# Recognition of a GNAT Acetyltransferase by a Nanobody

The target, a GNAT-family acetyltransferase from Candidatus Rhodobacter lobularis: MRVTGAVGRPTGLCVVKGAELEQLYVDARARRQGVARELCKDAEARIREAGHALAFLACAIGNSRARAFYEAQGWALAGNKEVLLETAEVPFPLTVWRFEKPL

The starting nanobody: QVQLVESGGGLVQAGDSLRLSCAASGRTSSIGTIAWFRQAPGKEREFVAAIFWIDGSTYYADSVRGRFTISKDNAKNTVNLRMNSLKSEDTAIYYCAAYDEYFGIYFPLPEFYQYWGQGTQVTVSS

Here is the predicted structure of the unmutated complex.
Amino acid sequence: MRVTGAVGRPTGLCVVKGAELEQLYVDARARRQGVARELCKDAEARIREAGHALAFLACAIGNSRARAFYEAQGWALAGNKEVLLETAEVPFPLTVWRFEKPL
Amino acid sequence: QVQLVESGGGLVQAGDSLRLSCAASGRTSSIGTIAWFRQAPGKEREFVAAIFWIDGSTYYADSVRGRFTISKDNAKNTVNLRMNSLKSEDTAIYYCAAYDEYFGIYFPLPEFYQYWGQGTQVTVSS
């Protein structure tokens, strides 16, 4: 996990699990393409250093801002995928865009 | 930076329709997602519906699919929840919430929302 900003109120967050960039968040108060780009590059490096040749991520269908960002970082839309979001009570099924990037 | 104000709640009969509105003000250009959550007495806050600001994509909890419609009015910076075929189990405080969904898929989880309205009561009697 990579975090920018203050403890408890981070300006950026990046979580990698295996070959997945699982979370990328940048606070609106500190939102700049530079922070998101740095976090994304760090995640790609960590995935490559862990020995994975292909990175992937989930993007909400309709989040065209995130899609444009990922495409600018060299990720490509590979299709739709159904995931189950864990909640406190019942899993929430969601169809998402899957993006992939050869490392 | 973003203020949200809900309106349109009230007391209705089962089978009736009701329309909630969420007015957004402040730095609204940063909003990525607006959602409705609800909380009945003694229960946890649950996801109802969400709309992505940029392209208008919508998502619904299974319990409301086909009965509720979320929509946005760009001219008024409002998001509306039309609730048809109301049931007693729809009785709850309804909250409008927003976050800057720049890079996430967590819109059904209330802990990821940065801005919340104060809520509007909907009561559905038999």
């Amino acid at each position: 996990m990579r975090v920018t900003g203050a403890v408890g109120r981070p300006t950026g967050l990046c979580v990698v699990k295996g070959a997945e960039l699982e979370q990328l968040y940048v606070d609106a108060r500190a939102r700049r393409q530079g922070v998101a780009r740095e976090l994304c590059k760090d995640a790609e490096a960590r995935i490559r250093e862990a020995g994975h040749a292909l990175a992937f991520l989930a993007c909400a269908i309709g989040n065209s801002r995130a899609r444009a960002f990922y495409e600018a970082q060299g990720w490509a839309l590979a299709g739709n995928k159904e995931v189950l979001l864990e909640t406190a009570e019942v899993p929430f099924p969601l169809t998402v865009w899957r993006f992939e990037k050869p490392l | 930076q973003v203020q949200l104000v809900e309106s349109g709640g009230g007391l209705v009969q089962a089978g009736d329709s009701l329309r909630l509105s969420c007015a957004a003000s402040g730095r609204t250009s940063s909003i990525g997602t607006i959602a409705w959550f609800r909380q009945a007495p003694g229960k946890e806050r649950e996801f109802v519906a969400a709309i992505f600001w940029i392209d208008g994509s919508t998502y619904y909890a299974d319990s409301v699919r086909g009965r509720f419609t979320i929509s946005k009015d760009n001219a008024k910076n409002t998001v509306n929840l039309r609730m048809n075929s109301l049931k007693s189990e729809d009785t709850a405080i309804y909250y409008c919430a927003a976050y800057d969904e720049y890079f996430g898929i967590y819109f059904p989880l209330p802990e990821f929302y940065q801005y919340w309205g104060q809520g509007t009561q909907v009561t559905v009697s038999s």

The site on the target included a hydrophobic cluster (Leu24, Ala36, Phe69, Tyr70), a loop from Ala60 to Asn63, a nonpolar strand surface (Leu85, Phe92, Leu94, Val96), and the basic residues Arg31, Arg32 and Arg65. Numbering is sequential along each chain and follows no antibody scheme.

Each round changed the baseline, the best design up to that point. All structures and binding changes were computed rather than measured.

## Round 1. Gly32 to Asp

Gly32, in the binder's CDR1, had no steady contact with the target. It was through a change to Asp that the binder was modified, and its predicted affinity rose. Asp32 lay against target Arg65 and formed a salt bridge, so charge pairing probably explained the gain. The change was kept.

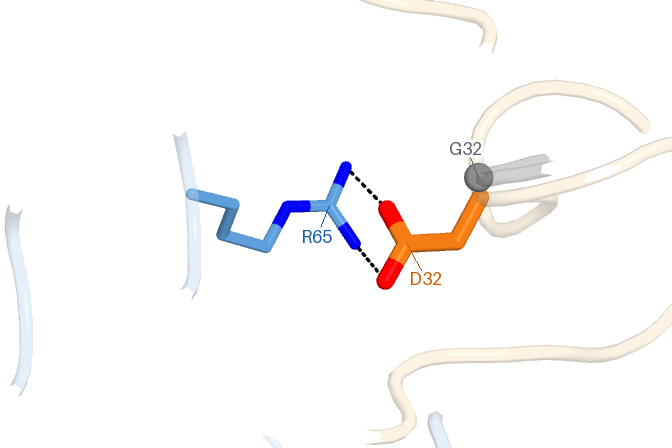
Gly32 to Asp beside target Arg65, with the old residue gray, the new one orange and target residues blue. These views use one predicted model apiece and draw its polar contacts as dashes; the text counts only contacts that most of the models share.

## Round 2. Asp100 to Glu, Pro108 to Ile

In CDR3, Asp100 sat near the like charge of target Asp27, while Pro108 rested on target Leu85 and Phe92. The variant was set against the baseline, and its modelled binding was superior. Glu100 grazed target Arg31, and Ile108 retained proline's partners. Eased repulsion or better nonpolar fit may have helped, but the two could not be separated. Both changes were kept.

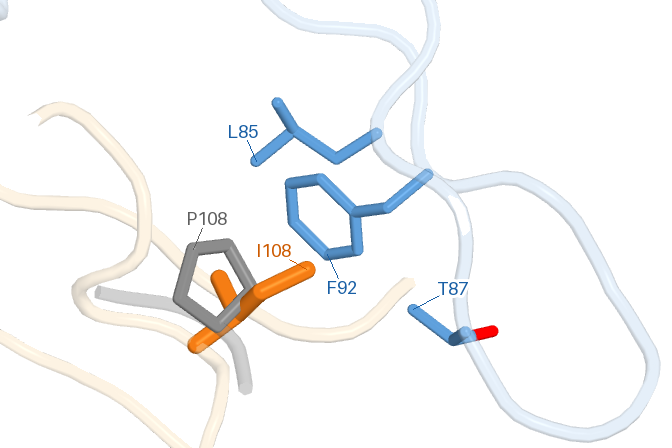
Pro108 to Ile beside target Leu85, Thr87 and Phe92.

## Round 3. Tyr59 to Ile, Tyr99 to Phe

Tyr59 in CDR2 hydrogen-bonded to the backbone of target Ile61 and touched Leu94; Tyr99 in CDR3 leaned on target Tyr25. Computed for this pair: weaker binding. Ile59 met target Phe92 and Leu94 without the hydrogen bond, and Phe99 had no steady partner. Either loss could have been responsible, and neither change was kept.

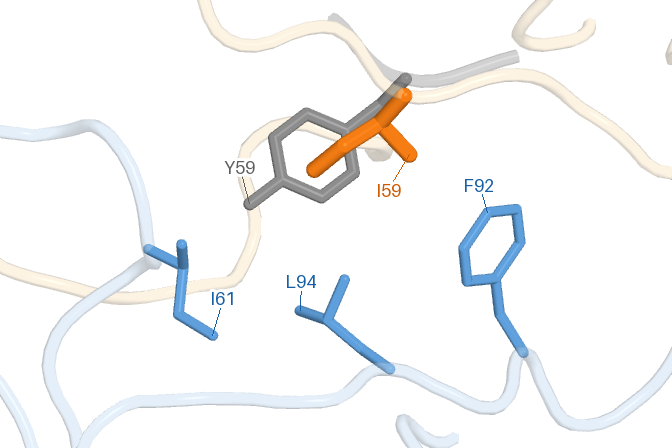
Tyr59 to Ile beside target Ile61, Phe92 and Leu94.

## Round 4. Phe52 to Tyr, Ile54 to Thr

In CDR2, Phe52 covered target Ala60, Gly62 and Asn63, and Ile54 touched target Ser64. The pair was predicted to be a wash. Tyr52 covered the same residues and Thr54 hydrogen-bonded to Ser64, while binder Ser29 lost its bond to target Arg65. Gains and losses perhaps cancelled, and the baseline stood.

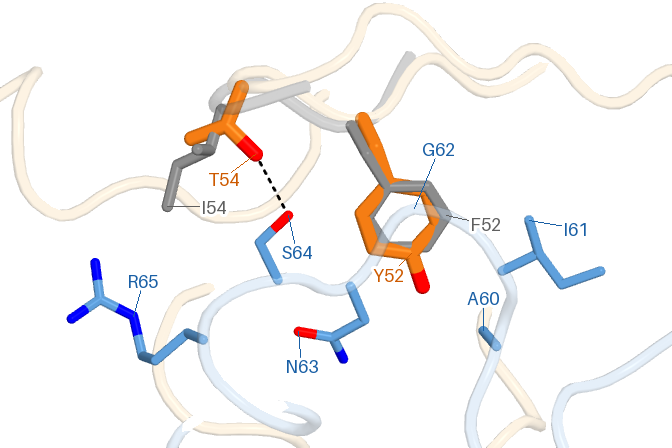
Phe52 to Tyr and Ile54 to Thr along target Ala60 through Arg65.

## Round 5. Phe52 to Met

Binder Phe52 still lay across the target's Ala60 loop. With Met in its place, predicted affinity fell. Met52 reached target Gly62 and Asn63 but not Ala60, suggesting that a flat ring, whether Phe or Tyr, covered this loop better than a flexible chain. Phe52 stayed.

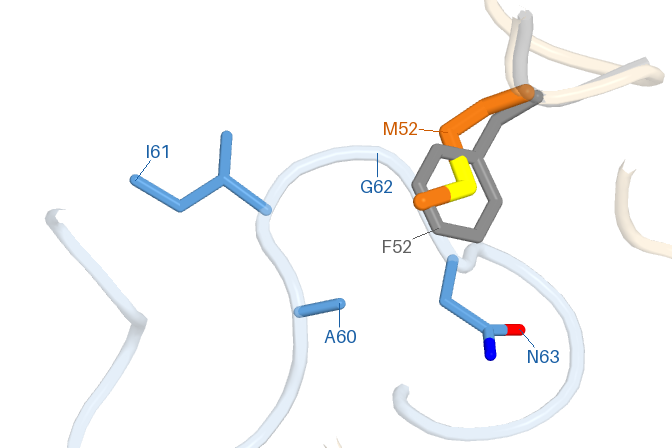
Phe52 to Met beside target Ala60 through Asn63.

## Round 6. Ser29 to Asp

Ser29 in CDR1 hydrogen-bonded through its backbone to target Arg65. Set against the baseline, the Asp variant was indistinguishable in modelled binding. The bond persisted, presumably because it needed no particular side chain. The change was not adopted.

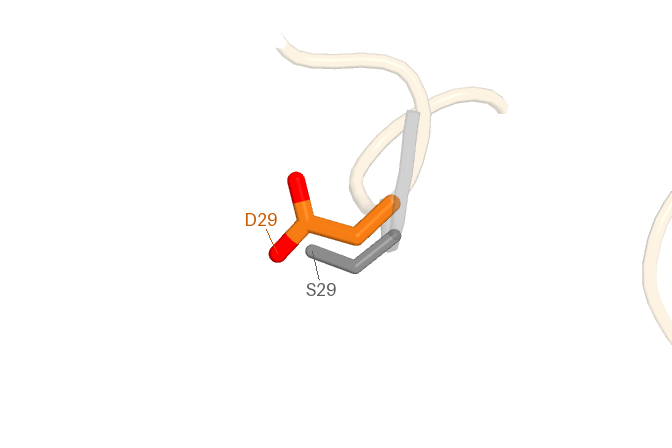
Ser29 to Asp, with no target residue near enough to draw.

## Round 7. Phe103 to Val

Phe103 in CDR3 nestled among target Leu24, Ala36, Ala66, Phe69 and Tyr70, with a backbone hydrogen bond to the last. Weaker binding was computed for the change to Val. Val103 touched only Leu24 and Tyr70, apparently too short to fill the pocket, and binder Tyr102 lost its bond to target Asn63. Phe103 stayed.

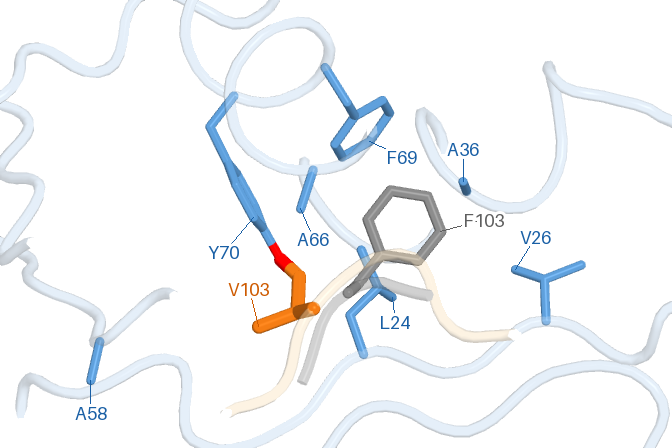
Phe103 to Val among target Leu24, Ala36, Ala66, Phe69 and Tyr70.

## Round 8. Ser57 to Val

Ser57 in CDR2 only brushed target Ile61 and Gly62. By prediction, Val was likely an improvement. Val57 settled against Gly62, whose lack of a side chain probably allowed close nonpolar contact. Binder Asp55 also gained a hydrogen bond to target Ser64, and binder Glu101 a salt bridge to target Arg32. The change was kept.

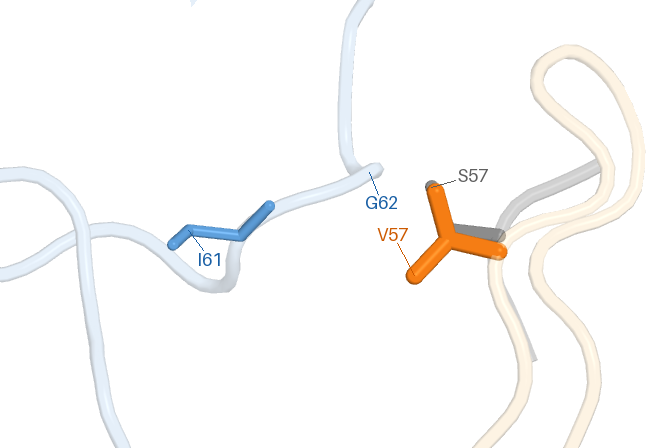
Ser57 to Val beside target Ile61 and Gly62.

## Round 9. Ser29 to Asp

In the new baseline, binder Ser29 retained its backbone bond to target Arg65. It was again through Asp that the binder was modified, and its predicted affinity held steady. Asp29 had no lasting contact and the bridge to target Arg32 vanished, so neither interaction seemed decisive. Ser29 stayed.

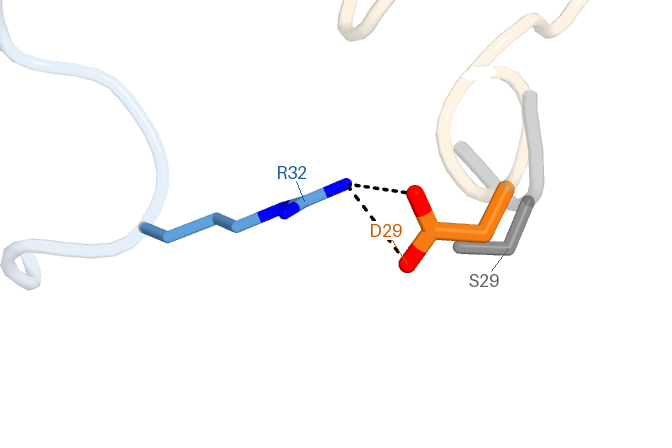
Ser29 to Asp near target Arg32.

## Round 10. Phe103 to Ser

Binder Phe103 occupied the pocket formed by target Leu24, Ala36, Ala66 and Phe69. Compared with the baseline, the Ser variant was inferior in computed binding. Ser103 touched only Leu24, adding a hydrogen bond between backbones that apparently could not replace a buried ring. The change was dropped.

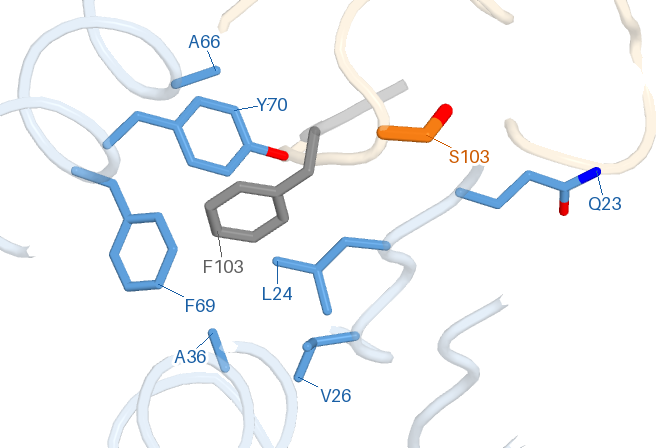
Phe103 to Ser among target Leu24, Ala36, Ala66, Phe69 and Tyr70.

## Round 11. Glu100 to Asp, Ile108 to Asn

Binder Glu100 now lacked a steady partner, while Ile108 lay on target Leu85 and Phe92. Computed for the pair: essentially unaltered binding. Asp100 formed a salt bridge with target Arg31, whereas Asn108 merely skimmed target Leu85, Thr87 and Phe92. The charge pair may have offset looser packing. Neither change was kept.

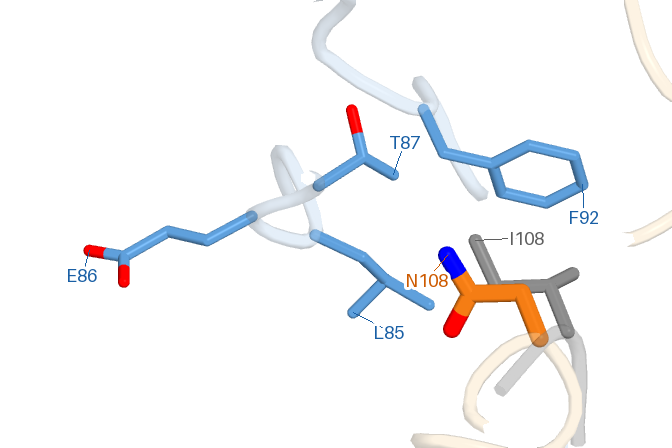
Ile108 to Asn beside target Leu85, Glu86, Thr87 and Phe92.

## Round 12. Tyr59 to Phe, Ile105 to Phe

Binder Tyr59 bonded to the backbone of target Ile61, and Ile105 in CDR3 fitted against target Ala58, Cys59, Ala60 and Leu85. The pair was predicted to be a large setback. Phe59 still touched target Leu94 but lacked the bonding hydroxyl. Phe105 reached further, to target Val83, Leu94 and Val96, possibly at the cost of crowding. Neither effect was isolated, and both changes were dropped.

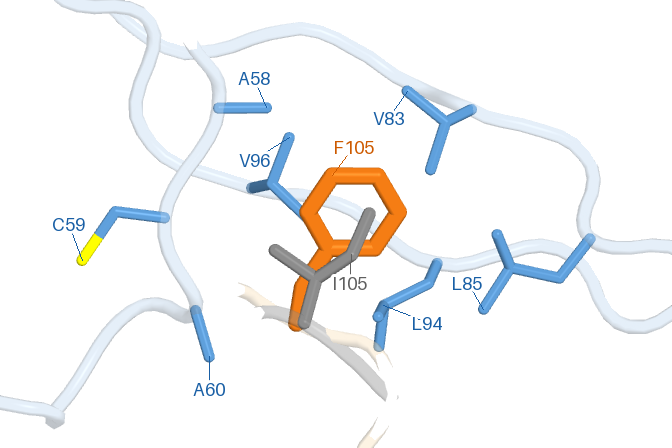
Ile105 to Phe among target Ala58 through Ala60, Val83, Leu85, Leu94 and Val96.

## Round 13. Ser30 to Gly

Ser30 in CDR1 made glancing contact with target Arg32 and Arg65. When the binder took Gly here, its predicted affinity held steady. Gly30 formed a backbone hydrogen bond to Arg65, perhaps too exposed to add much. Ser30 stayed.

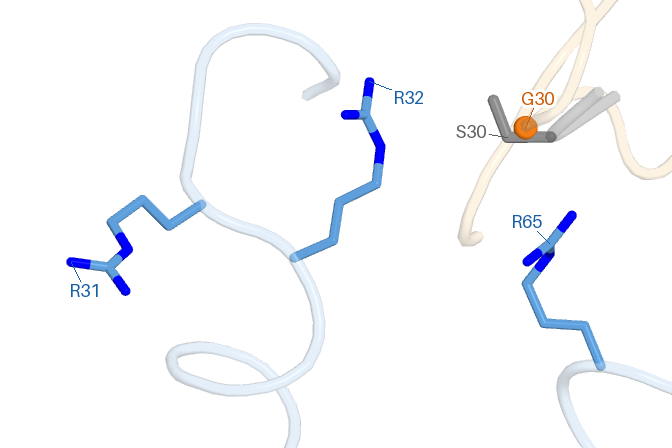
Ser30 to Gly near target Arg31, Arg32 and Arg65.

## Round 14. Tyr99 to Val, Tyr102 to Phe

In CDR3, Tyr99 scarcely reached target Tyr25, and the backbone of Tyr102 bonded to target Asn63. Set against the baseline, the variant showed superior modelled binding. Val99 had no steady contact, and Phe102 preserved the bond. Binder Gly104 gained a backbone bond to target Ala60, but other interactions disappeared, so the contacts did not clearly explain the result. Both changes were kept.

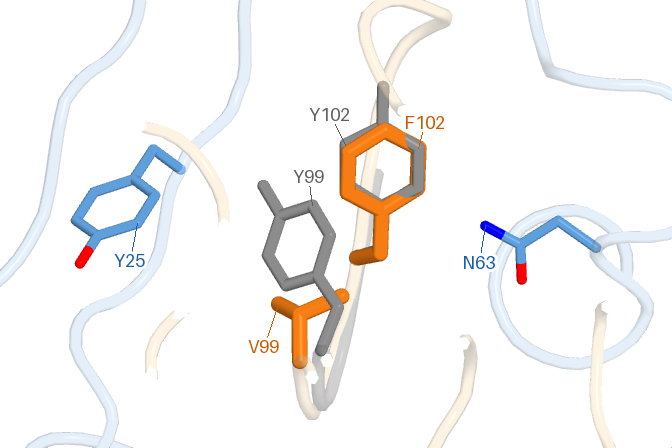
Tyr99 to Val and Tyr102 to Phe near target Tyr25 and Asn63.

## Round 15. Gly104 to Trp, Ile105 to Val

Binder Gly104 bonded to the backbone of target Ala60, while Ile105 touched target Ala58, Cys59, Leu85 and Val96. Computed for these changes: weaker binding. Trp104 engaged target Glu22 and Gln23 instead of Ala60, and Val105 fell short of Val96. Either loss might have outweighed the new contacts. The baseline stood.

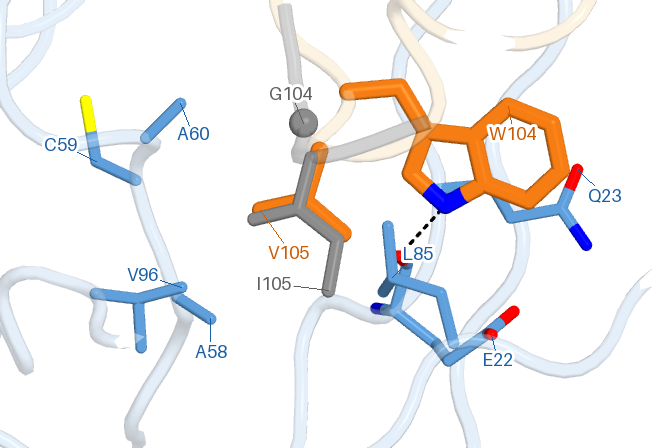
Gly104 to Trp and Ile105 to Val near target Glu22, Gln23, Ala58 through Ala60, Leu85 and Val96.

## Round 16. Phe112 to Glu

Phe112 in CDR3 rested against target Gln23. By prediction, Glu was likely a wash. Glu112 found no steady partner and binder Gly104 lost its bond to target Ala60, suggesting that neither contact was essential. The change was not kept.

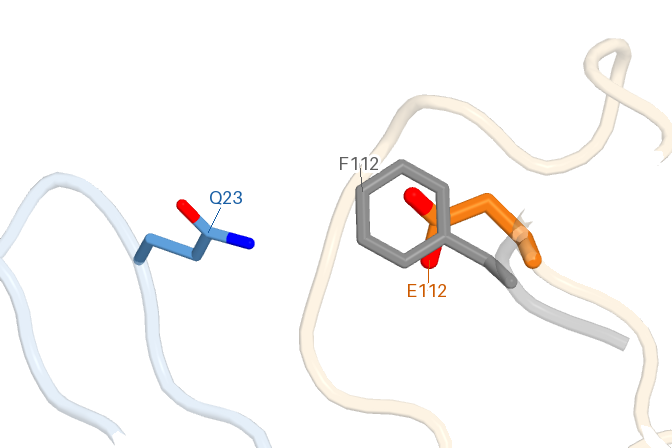
Phe112 to Glu beside target Gln23.

## The Resulting Design

The best design emerged from round 14, with far better predicted binding than the start. It carried Gly32 to Asp, Ser57 to Val, Tyr99 to Val, Asp100 to Glu, Tyr102 to Phe and Pro108 to Ile.

Its sequence: QVQLVESGGGLVQAGDSLRLSCAASGRTSSIDTIAWFRQAPGKEREFVAAIFWIDGVTYYADSVRGRFTISKDNAKNTVNLRMNSLKSEDTAIYYCAAVEEFFGIYFILPEFYQYWGQGTQVTVSS

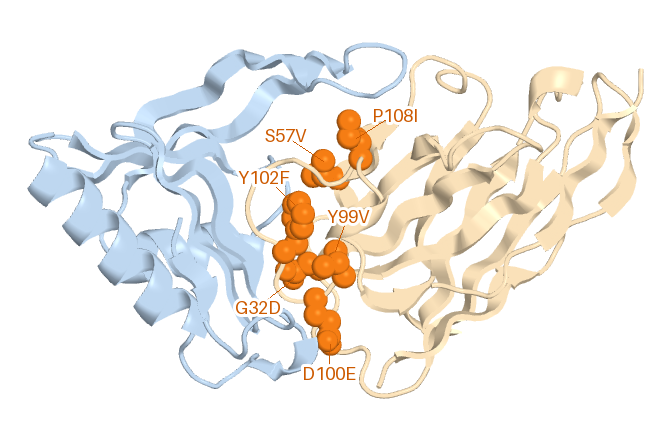
The final complex, with the target pale blue, the binder pale orange and changed side chains as orange spheres.

## What the Target Wants

The predictions favored a large hydrophobic ring at binder position 103 for the target's Leu24 pocket, an aromatic at 52 and a small nonpolar side chain at 57 over the target's Gly62 loop, and an acid at 32 facing target Arg65. Acids at 29 or 112, which formed no salt bridge, brought nothing.

Less certainly, because the evidence came from paired changes, they favored a binder with hydrogen-bonding Tyr59, Gly104 beside a medium-sized Ile105, Val99 with Phe102, and Glu100 with Ile108. They argued against shrinking 103, removing the ring at 52, and combinations that stripped the hydroxyl from 59 or put bulky aromatics at 104 or 105, even when these offered new contacts.